The target is a helix-turn-helix transcriptional regulator from Nocardia, or possibly one domain of it: MAYRARLRSRTALRDVMSDRRIPVRVLARRAGCGKSIVGLLRSGARMTCTPAIAAKLAAGLDIPAETLFRIEE

The starting binder is a 119-residue nanobody: QVQLQESGGGLVQAGGSLRLSCAASERTFRDYSIGWYRQAPGKEREFVATILRRGATLYADSVKGRFTISRDNAKNTVYLQMNSLKPEDTAVYYCAARVFRGLIPYQYWGQGTQVTVSS

Modelled complex:
């Protein structure tokens, strides 16, 4: 059973957000999650989140979650 | 309007290599993020790889380590180097470009190129 999703690199979320021109507040709204966790994941200060949050963030960026995150068991 | 043309597909033996090209009709190609997708018969189109405008690359797990995406902005072309090909890589491969016109994102698709990997 999967416990968490880990960013594949410290900059993975930042690079996609910059490419899509989606700021923290907009992605948080699309994903239905807090701005704080999005900001921490974007900066790489936090590398993990739940698989559910990873899926929502990836959907908000229109990219498969597997490209941003590896699922840890 | 952006037109994308894929090339480089064909028939190859398992373990072989192919290089796909995606050429764009517009000079502003450096402003696009370009991805490759594939669709096998009876399956949904799936993500393969993307190269972002600033050069970062992302890969599906099934191709990581075997495929390499790159771009040549002078030639308005993105390449997908496919090594260690397997029969399960058999599909029509499409390139897609994502670009902004002002604040509005647009996505354009090529027509596809067939890759067939025989055992």
């Amino acid at each position: 059973m999967a416990y968490r999703a880990r960013l594949r690199s410290r900059t993975a979320l930042r690079d996609v957000m910059s490419d899509r021109r989606i700021p923290v507040r907009v992605l948080a709204r699309r994903a239905g999650c807090g701005k704080s966790i999005v900001g921490l994941l974007r900066s790489g200060a936090r590398m993990t989140c739940t698989p559910a949050i990873a899926a929502k963030l990836a959907a908000g960026l229109d990219i498969p979650a597997e490209t941003l995150f590896r699922i840890e068991e | 309007q952006v037109q994308l043309q894929e090339s480089g597909g064909g028939l190859v033996q398992a373990g072989g290599s192919l290089r796909l090209s995606c050429a764009a009709s517009e000079r502003t190609f450096r402003d696009y993020s370009i991805g490759w997708y594939r669709q096998a018969p009876g399956k949904e189109r799936e993500f393969v790889a993307t190269i972002l405008r600033r050069g970062a690359t992302l890969y599906a797990d099934s191709v990581k380590g075997r495929f390499t995406i790159s771009r040549d902005n002078a030639k308005n072309t993105v390449y997908l180097q496919m090594n260690s090909l397997k029969p399960e890589d058999t599909a029509v491969y499409y390139c897609a470009a994502r670009v902004f016109r002002g604040l509005i994102p647009y996505q354009y698709w090529g027509q596809g190129t067939q890759v067939t990997v025989s055992s």

The site is mostly helical and mixes charged target residues (D15, D19, R20, R21, D62) with the less polar V16, P64 and T67. At the start, the binder's CDR2 lies over target D15, V16, D19 and T67, while CDR3 reaches target R20, R21 and D62. Numbering runs sequentially along each chain and follows no antibody scheme. Every structure and binding effect described here is a computed prediction, not a measurement.

## Variant 1: L58H

Q: Binder L58, in CDR2, rests against target T67. What does histidine do here?

A: Predicted binding is much weaker, and the starting design stays. No reliable pose emerges, but a polar ring probably suits this spot less well than leucine's nonpolar branch.

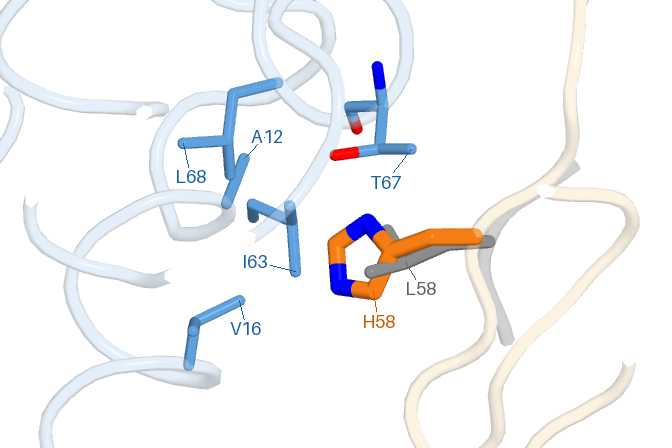
L58H with target A12, V16, I63, T67 and L68, showing the old side chain in gray, the new in orange and the target's residues in blue. These views use one predicted model apiece and draw its polar contacts as dashes; the text follows the consensus of the predictions, so the two can differ.

## Variant 2: L52F

Q: L52, also in CDR2, sits against target D15, V16 and D19. How does phenylalanine compare?

A: It ranks far lower and is dropped. Its placement is uncertain, though the rigid ring may not fit where leucine does.

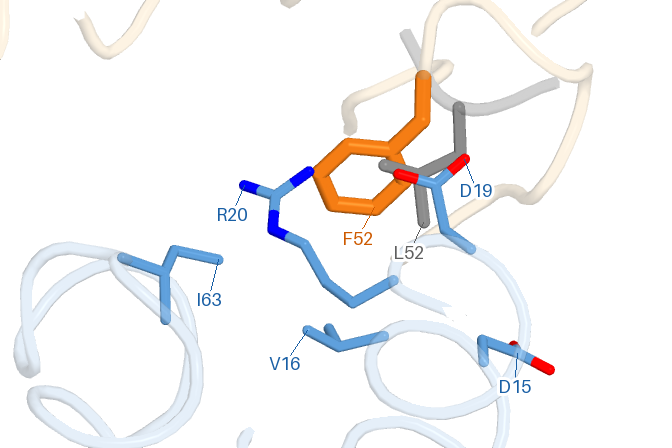
L52F with target D15, V16, D19, R20 and I63.

## Variant 3: S33K

Q: S33, in CDR1, hydrogen-bonds to target D19. What happens with lysine?

A: Predicted affinity is much lower, so serine stays. The complex cannot be modelled with confidence. Lysine might be expected to pair with target D19, but its positive charge may instead be repelled by the neighboring R20.

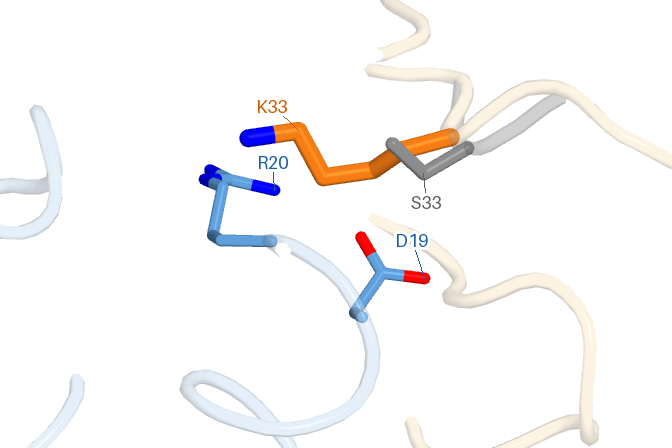
S33K laid onto the earlier pose, with target D19 and R20.

## Variant 4: R98E

Q: R98, in CDR3, forms a salt bridge with target D62 and lies against the like-charged target R20. What follows from reversing its charge?

A: The change is predicted to be very harmful and is discarded. There is no dependable pose to inspect. Repulsion from target D62 plausibly outweighs any attraction to R20.

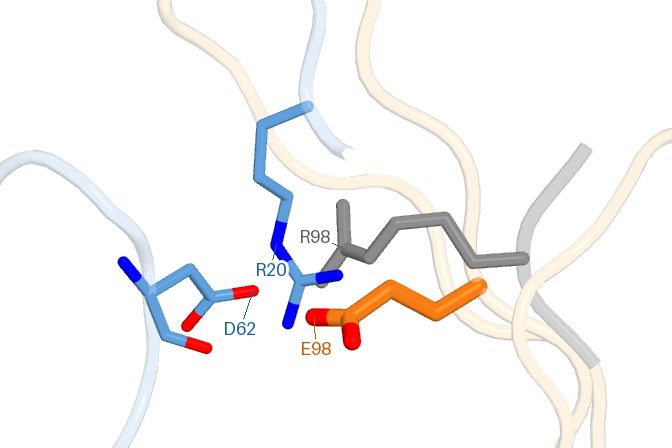
R98E laid onto the earlier pose, with target R20 and D62.

## Variant 5: L52N+R98E

Q: Binder L52 touches target D15, V16 and D19, and binder R98 touches target R20 and D62. What if they become asparagine and glutamate?

A: This is a much poorer predicted binder, with no settled pose, and the starting design stands. R98E was already very harmful alone, so the effect of asparagine is unknown.

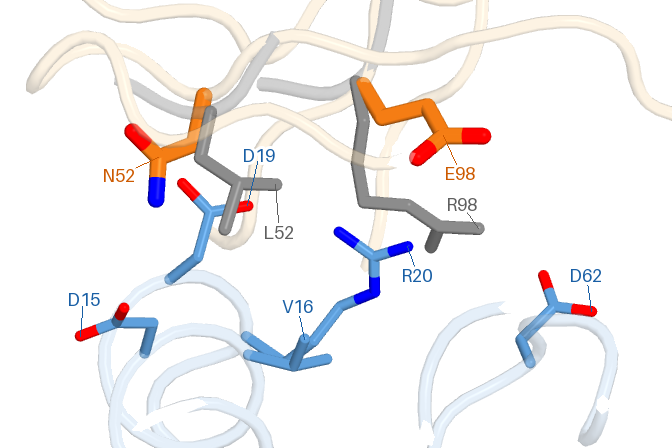
L52N+R98E laid onto the earlier pose, with target D15, V16, D19, R20 and D62.

## Variant 6: Y32D

Q: Y32, in CDR1, has no consistent contact with the target. Does aspartate make a difference?

A: Predicted binding is stronger, making this the best design so far. D32 forms a salt bridge with target R20, a likely source of the gain, and the pose shifts. Binder F47, T50 and L52 now touch target R8, T67 and I63, respectively. Binder S33 loses its bond to target D19, while F47 leaves target P64 and L52 leaves target D15.

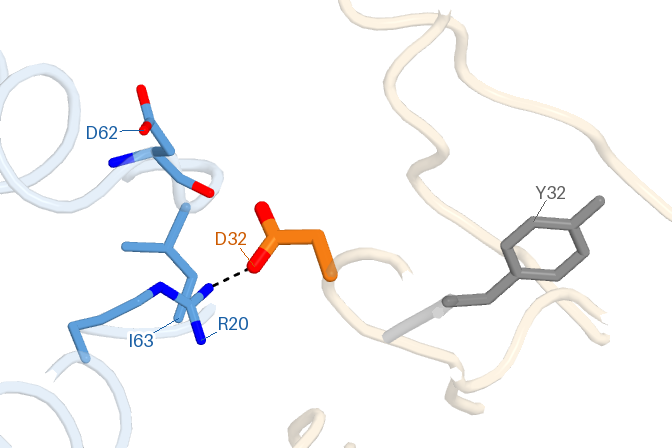
Y32D, with the old binder laid onto the new pose, beside target R20, D62 and I63.

## Variant 7: F29S+F100I

Q: F29, in CDR1, makes no lasting contact, and F100, in CDR3, now leans on target D62. How do serine and isoleucine fare?

A: The variant ranks higher, and both changes carry forward. S29 stays out of contact, and I100 still meets target D62. Binder R98 gains a hydrogen bond to that residue's backbone, and binder F47 reaches target E66. CDR3 may seat better, but neither change can be credited alone.

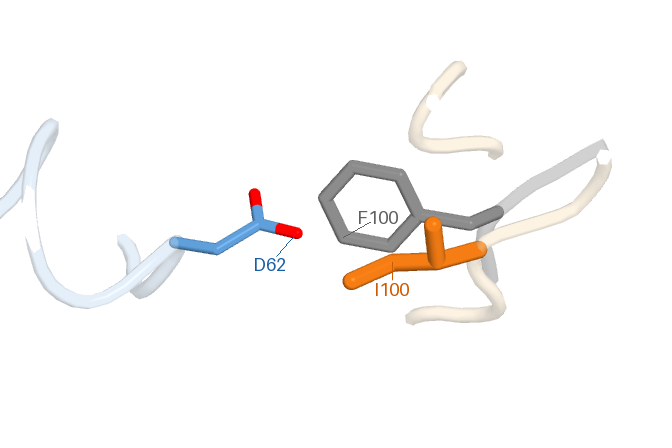
F100I with target D62.

## Variant 8: R54G+L58Y

Q: R54, in CDR2, touches target D19 and the like-charged R21, and its backbone hydrogen-bonds to D19. Binder L58 now covers target A12, V16 and T67. What do glycine and tyrosine do?

A: Predicted affinity is far lower, and neither is kept. No trustworthy pose results. Glycine may loosen the loop, or tyrosine may crowd the patch beneath position 58.

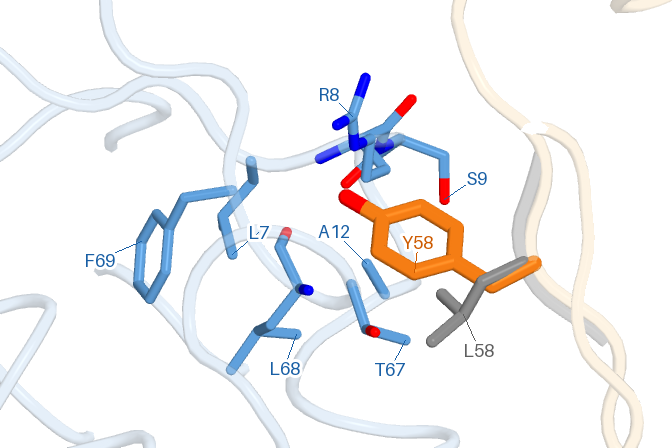
L58Y laid onto the earlier pose, with target L7, R8, S9, A12, T67, L68 and F69.

## Variant 9: G55I+R98Q

Q: The backbone of G55, in CDR2, hydrogen-bonds to target D19. Binder R98 holds target D62 by a salt bridge and a hydrogen bond, and touches target P64. How do isoleucine and glutamine compare?

A: Together they are predicted to be very harmful and are set aside. The binding geometry is unresolved. Glutamine cannot form the salt bridge and isoleucine may strain the turn, so either could be responsible.

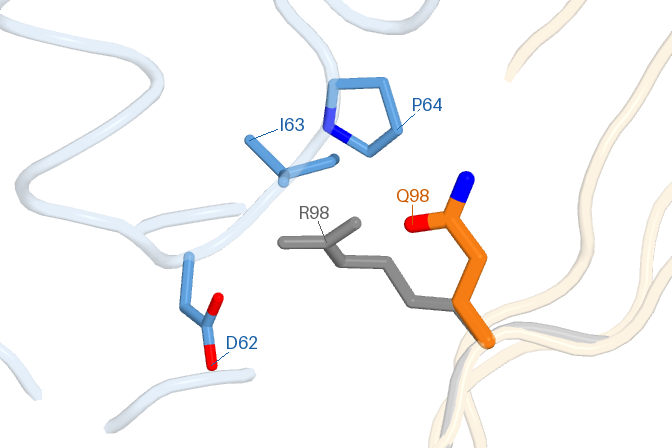
R98Q laid onto the earlier pose, with target D62, I63 and P64.

## Variant 10: L52H+R54K

Q: Binder L52 lies against target V16, D19 and I63, and binder R54 against target D19 and R21. What comes of histidine and lysine?

A: The pair ranks far lower, lacks a reliable pose and is dropped. Since lysine preserves the charge, suspicion falls on the ring at 52, though the changes are not separated.

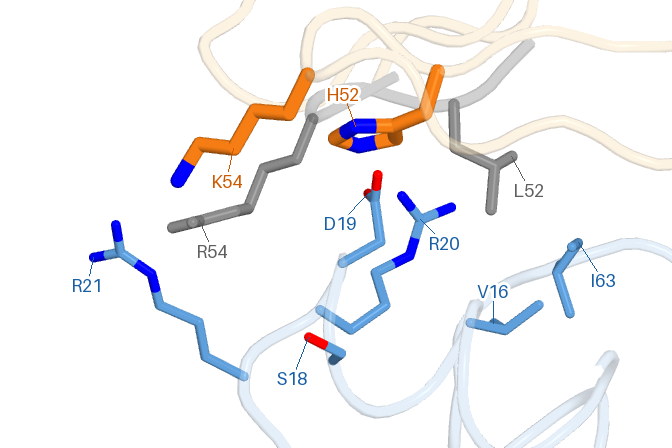
L52H+R54K laid onto the earlier pose, with target V16, S18, D19, R20, R21 and I63.

## Variant 11: D31I

Q: D31, in CDR1, has no regular partner on the target. What is the effect of isoleucine?

A: It gives a better predicted binder, now the best design so far. I31 has no partner either, but the backbone of binder D32 gains a hydrogen bond to target R20. The benefit may be indirect, through the shape of the loop.

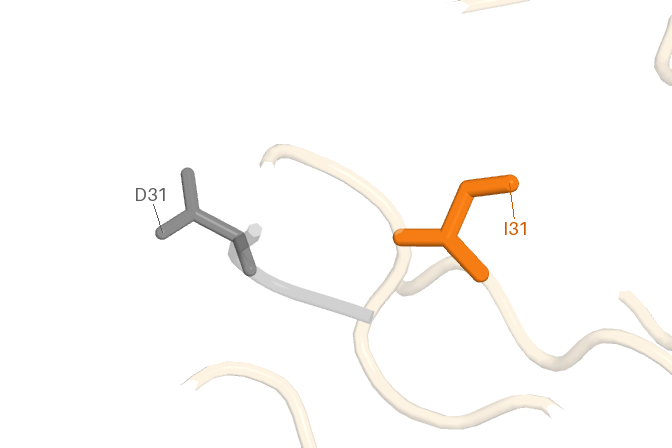
D31I, with the old binder laid onto the new pose and no target residue near enough to draw.

## Variant 12: L52R+A56R

Q: Binder L52 touches target V16 and D19. A56, in the same loop, touches target D15 and D19, with a backbone hydrogen bond to the latter. What if both become arginine?

A: Predicted binding is much weaker, so neither is adopted. The pose is uncertain. Despite the nearby acidic residues, there may be too little room for such long, charged side chains.

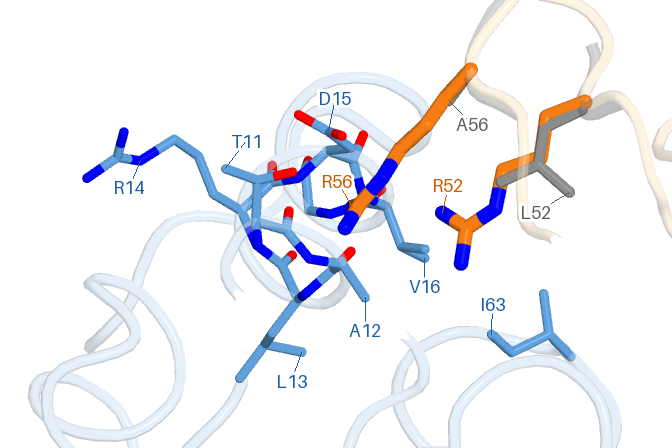
L52R+A56R laid onto the earlier pose, with target T11 through M17 and I63.

## Variant 13: A56T+Y59E

Q: In CDR2, A56 sits on target D15 and D19, while Y59 only grazes target R8. How do threonine and glutamate fare?

A: The variant ranks lower and is not kept. T56 retains alanine's contacts and adds hydrogen bonds to target D19 and the backbone of D15, while E59 still grazes target R8. These contacts do not explain the decline.

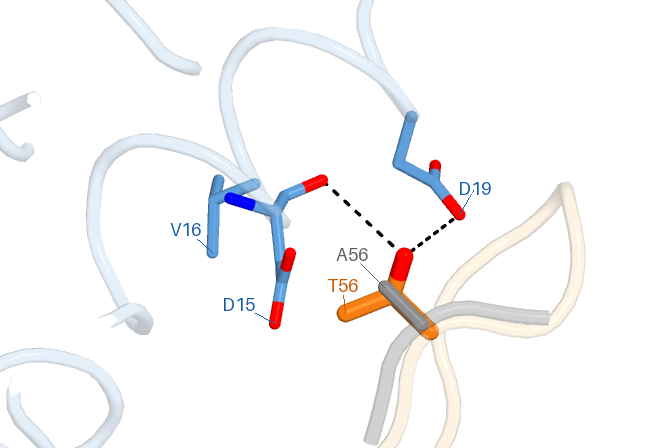
A56T with target D15, V16 and D19.

## Variant 14: L58F+I100V

Q: Binder L58 covers target A12, V16 and T67, and binder I100 meets target D62. What happens with phenylalanine and valine?

A: Predicted affinity is lower, and both are dropped. Each new residue keeps the same partners, but binder A56 loses its hold on target D15 and D19. The larger ring may lift that part of CDR2, although valine could also contribute.

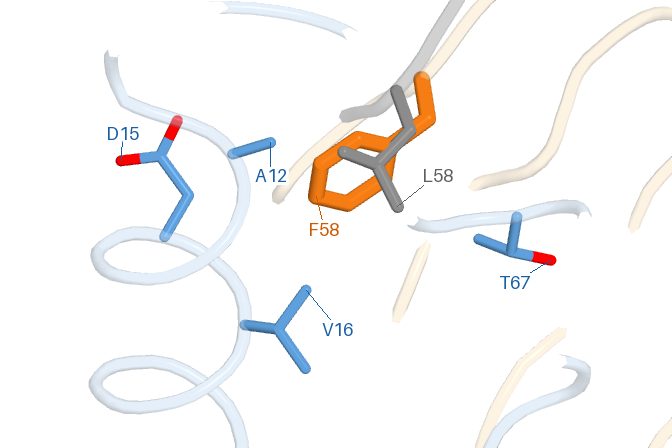
L58F with target A12, D15, V16 and T67.

## Variant 15: A56Y+L58S

Q: Binder A56 contacts target D15 and D19, and binder L58 contacts target A12, V16 and T67. What if the first grows to tyrosine and the second shrinks to serine?

A: The result is a much poorer predicted binder and is discarded. Y56 adds contact with target V16, and binder L52 with target I63. S58 touches target T67 and hydrogen-bonds to its backbone, but no longer reaches A12 or V16. Framework residues F47 and K64 lose contacts with target T67 and R8, respectively. Lost nonpolar packing may outweigh the additions.

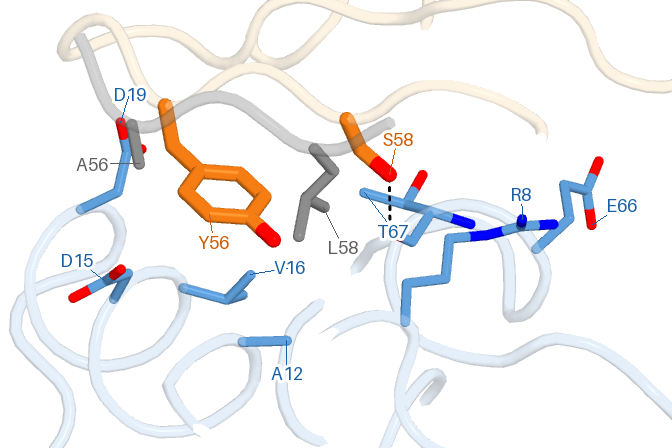
A56Y+L58S with target R8, A12, D15, V16, D19, E66 and T67.

## Variant 16: R53E

Q: R53, in CDR2, now only brushes target D19 and R20. What does glutamate do there?

A: It is predicted to be very harmful, so arginine stays. E53 makes equally slight contact. Among other shifts, binder Y37 leaves target E66, and binder D32 trades its backbone bond to target R20 for a salt bridge. The contacts offer no clear explanation, though repulsion from target D19 is possible.

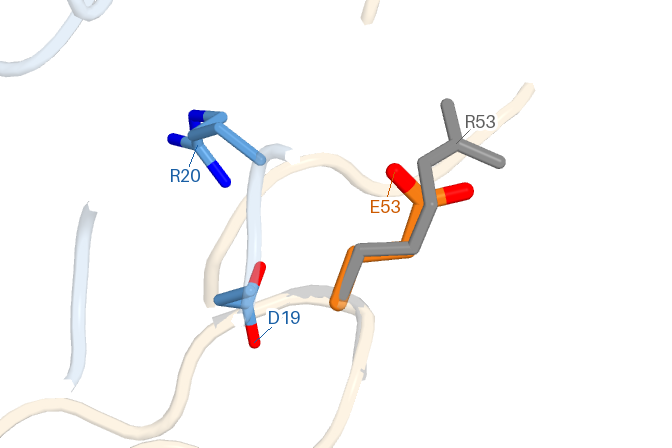
R53E with target D19 and R20.

## Variant 17: S33M+L103G

Q: Neither S33 in CDR1 nor L103 in CDR3 now has a stable target contact. How do methionine and glycine compare?

A: Predicted affinity is higher, and both are kept. M33 lies across target I63, P64 and T67, while G103 remains out of contact. Binder D32 has a salt bridge to target R20 in place of its backbone bond. Binder R98 pairs with target D62, nears R20 and leaves I63, and binder I100 leaves target D62. Methionine's nonpolar packing is a plausible cause, but it is not tested alone.

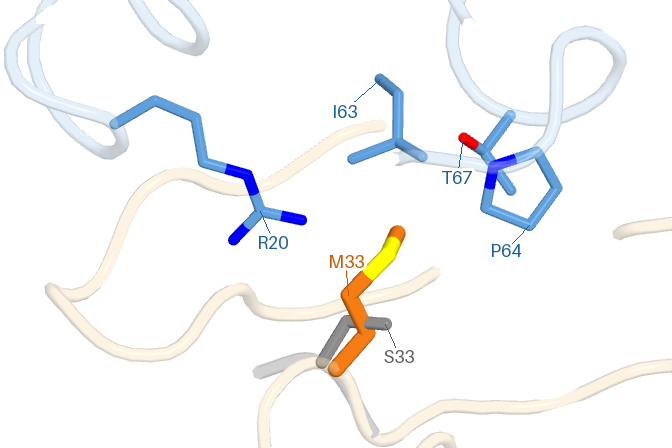
S33M with target R20, I63, P64 and T67.

## What this target wants

The best design overall carries F29S+D31I+Y32D+S33M+F100I+L103G and ranks far higher than the start: QVQLQESGGGLVQAGGSLRLSCAASERTSRIDMIGWYRQAPGKEREFVATILRRGATLYADSVKGRFTISRDNAKNTVYLQMNSLKPEDTAVYYCAARVIRGGIPYQYWGQGTQVTVSS

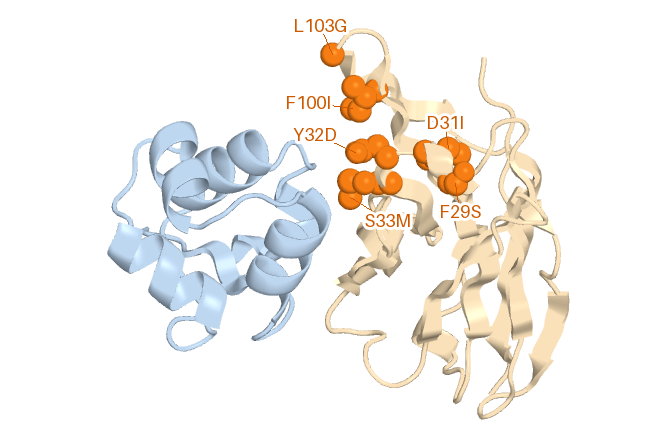
The final complex, with the target in pale blue, the binder in pale orange and side chains that differ from the start as orange spheres.

The predictions favor complementary charges at two binder positions: aspartate at 32 for target R20, and arginine at 98 for target D62. They also favor nonpolar side chains without rings, with leucine at 52 on target V16 and D19, and leucine at 58 on target A12, V16 and T67. Methionine at 33 appears to extend this packing over target I63, P64 and T67.

In CDR2, the backbones of R54, G55 and A56 all hydrogen-bond to target D19, and the predictions favor leaving this turn intact. The framework supplies the rim: Y37 meets target E66, F47 meets target R8 and T67, D61 pairs with target R70, and K64 bonds to the backbone of target R8.

The clearest things to avoid in the binder, each predicted to be very harmful alone, are lysine at 33, phenylalanine at 52, histidine at 58, and glutamate at 53 or 98. The other replacements tried at 52, 54, 55, 56, 58, 59 and 98 also rank lower, but only in pairs, so their individual effects remain uncertain.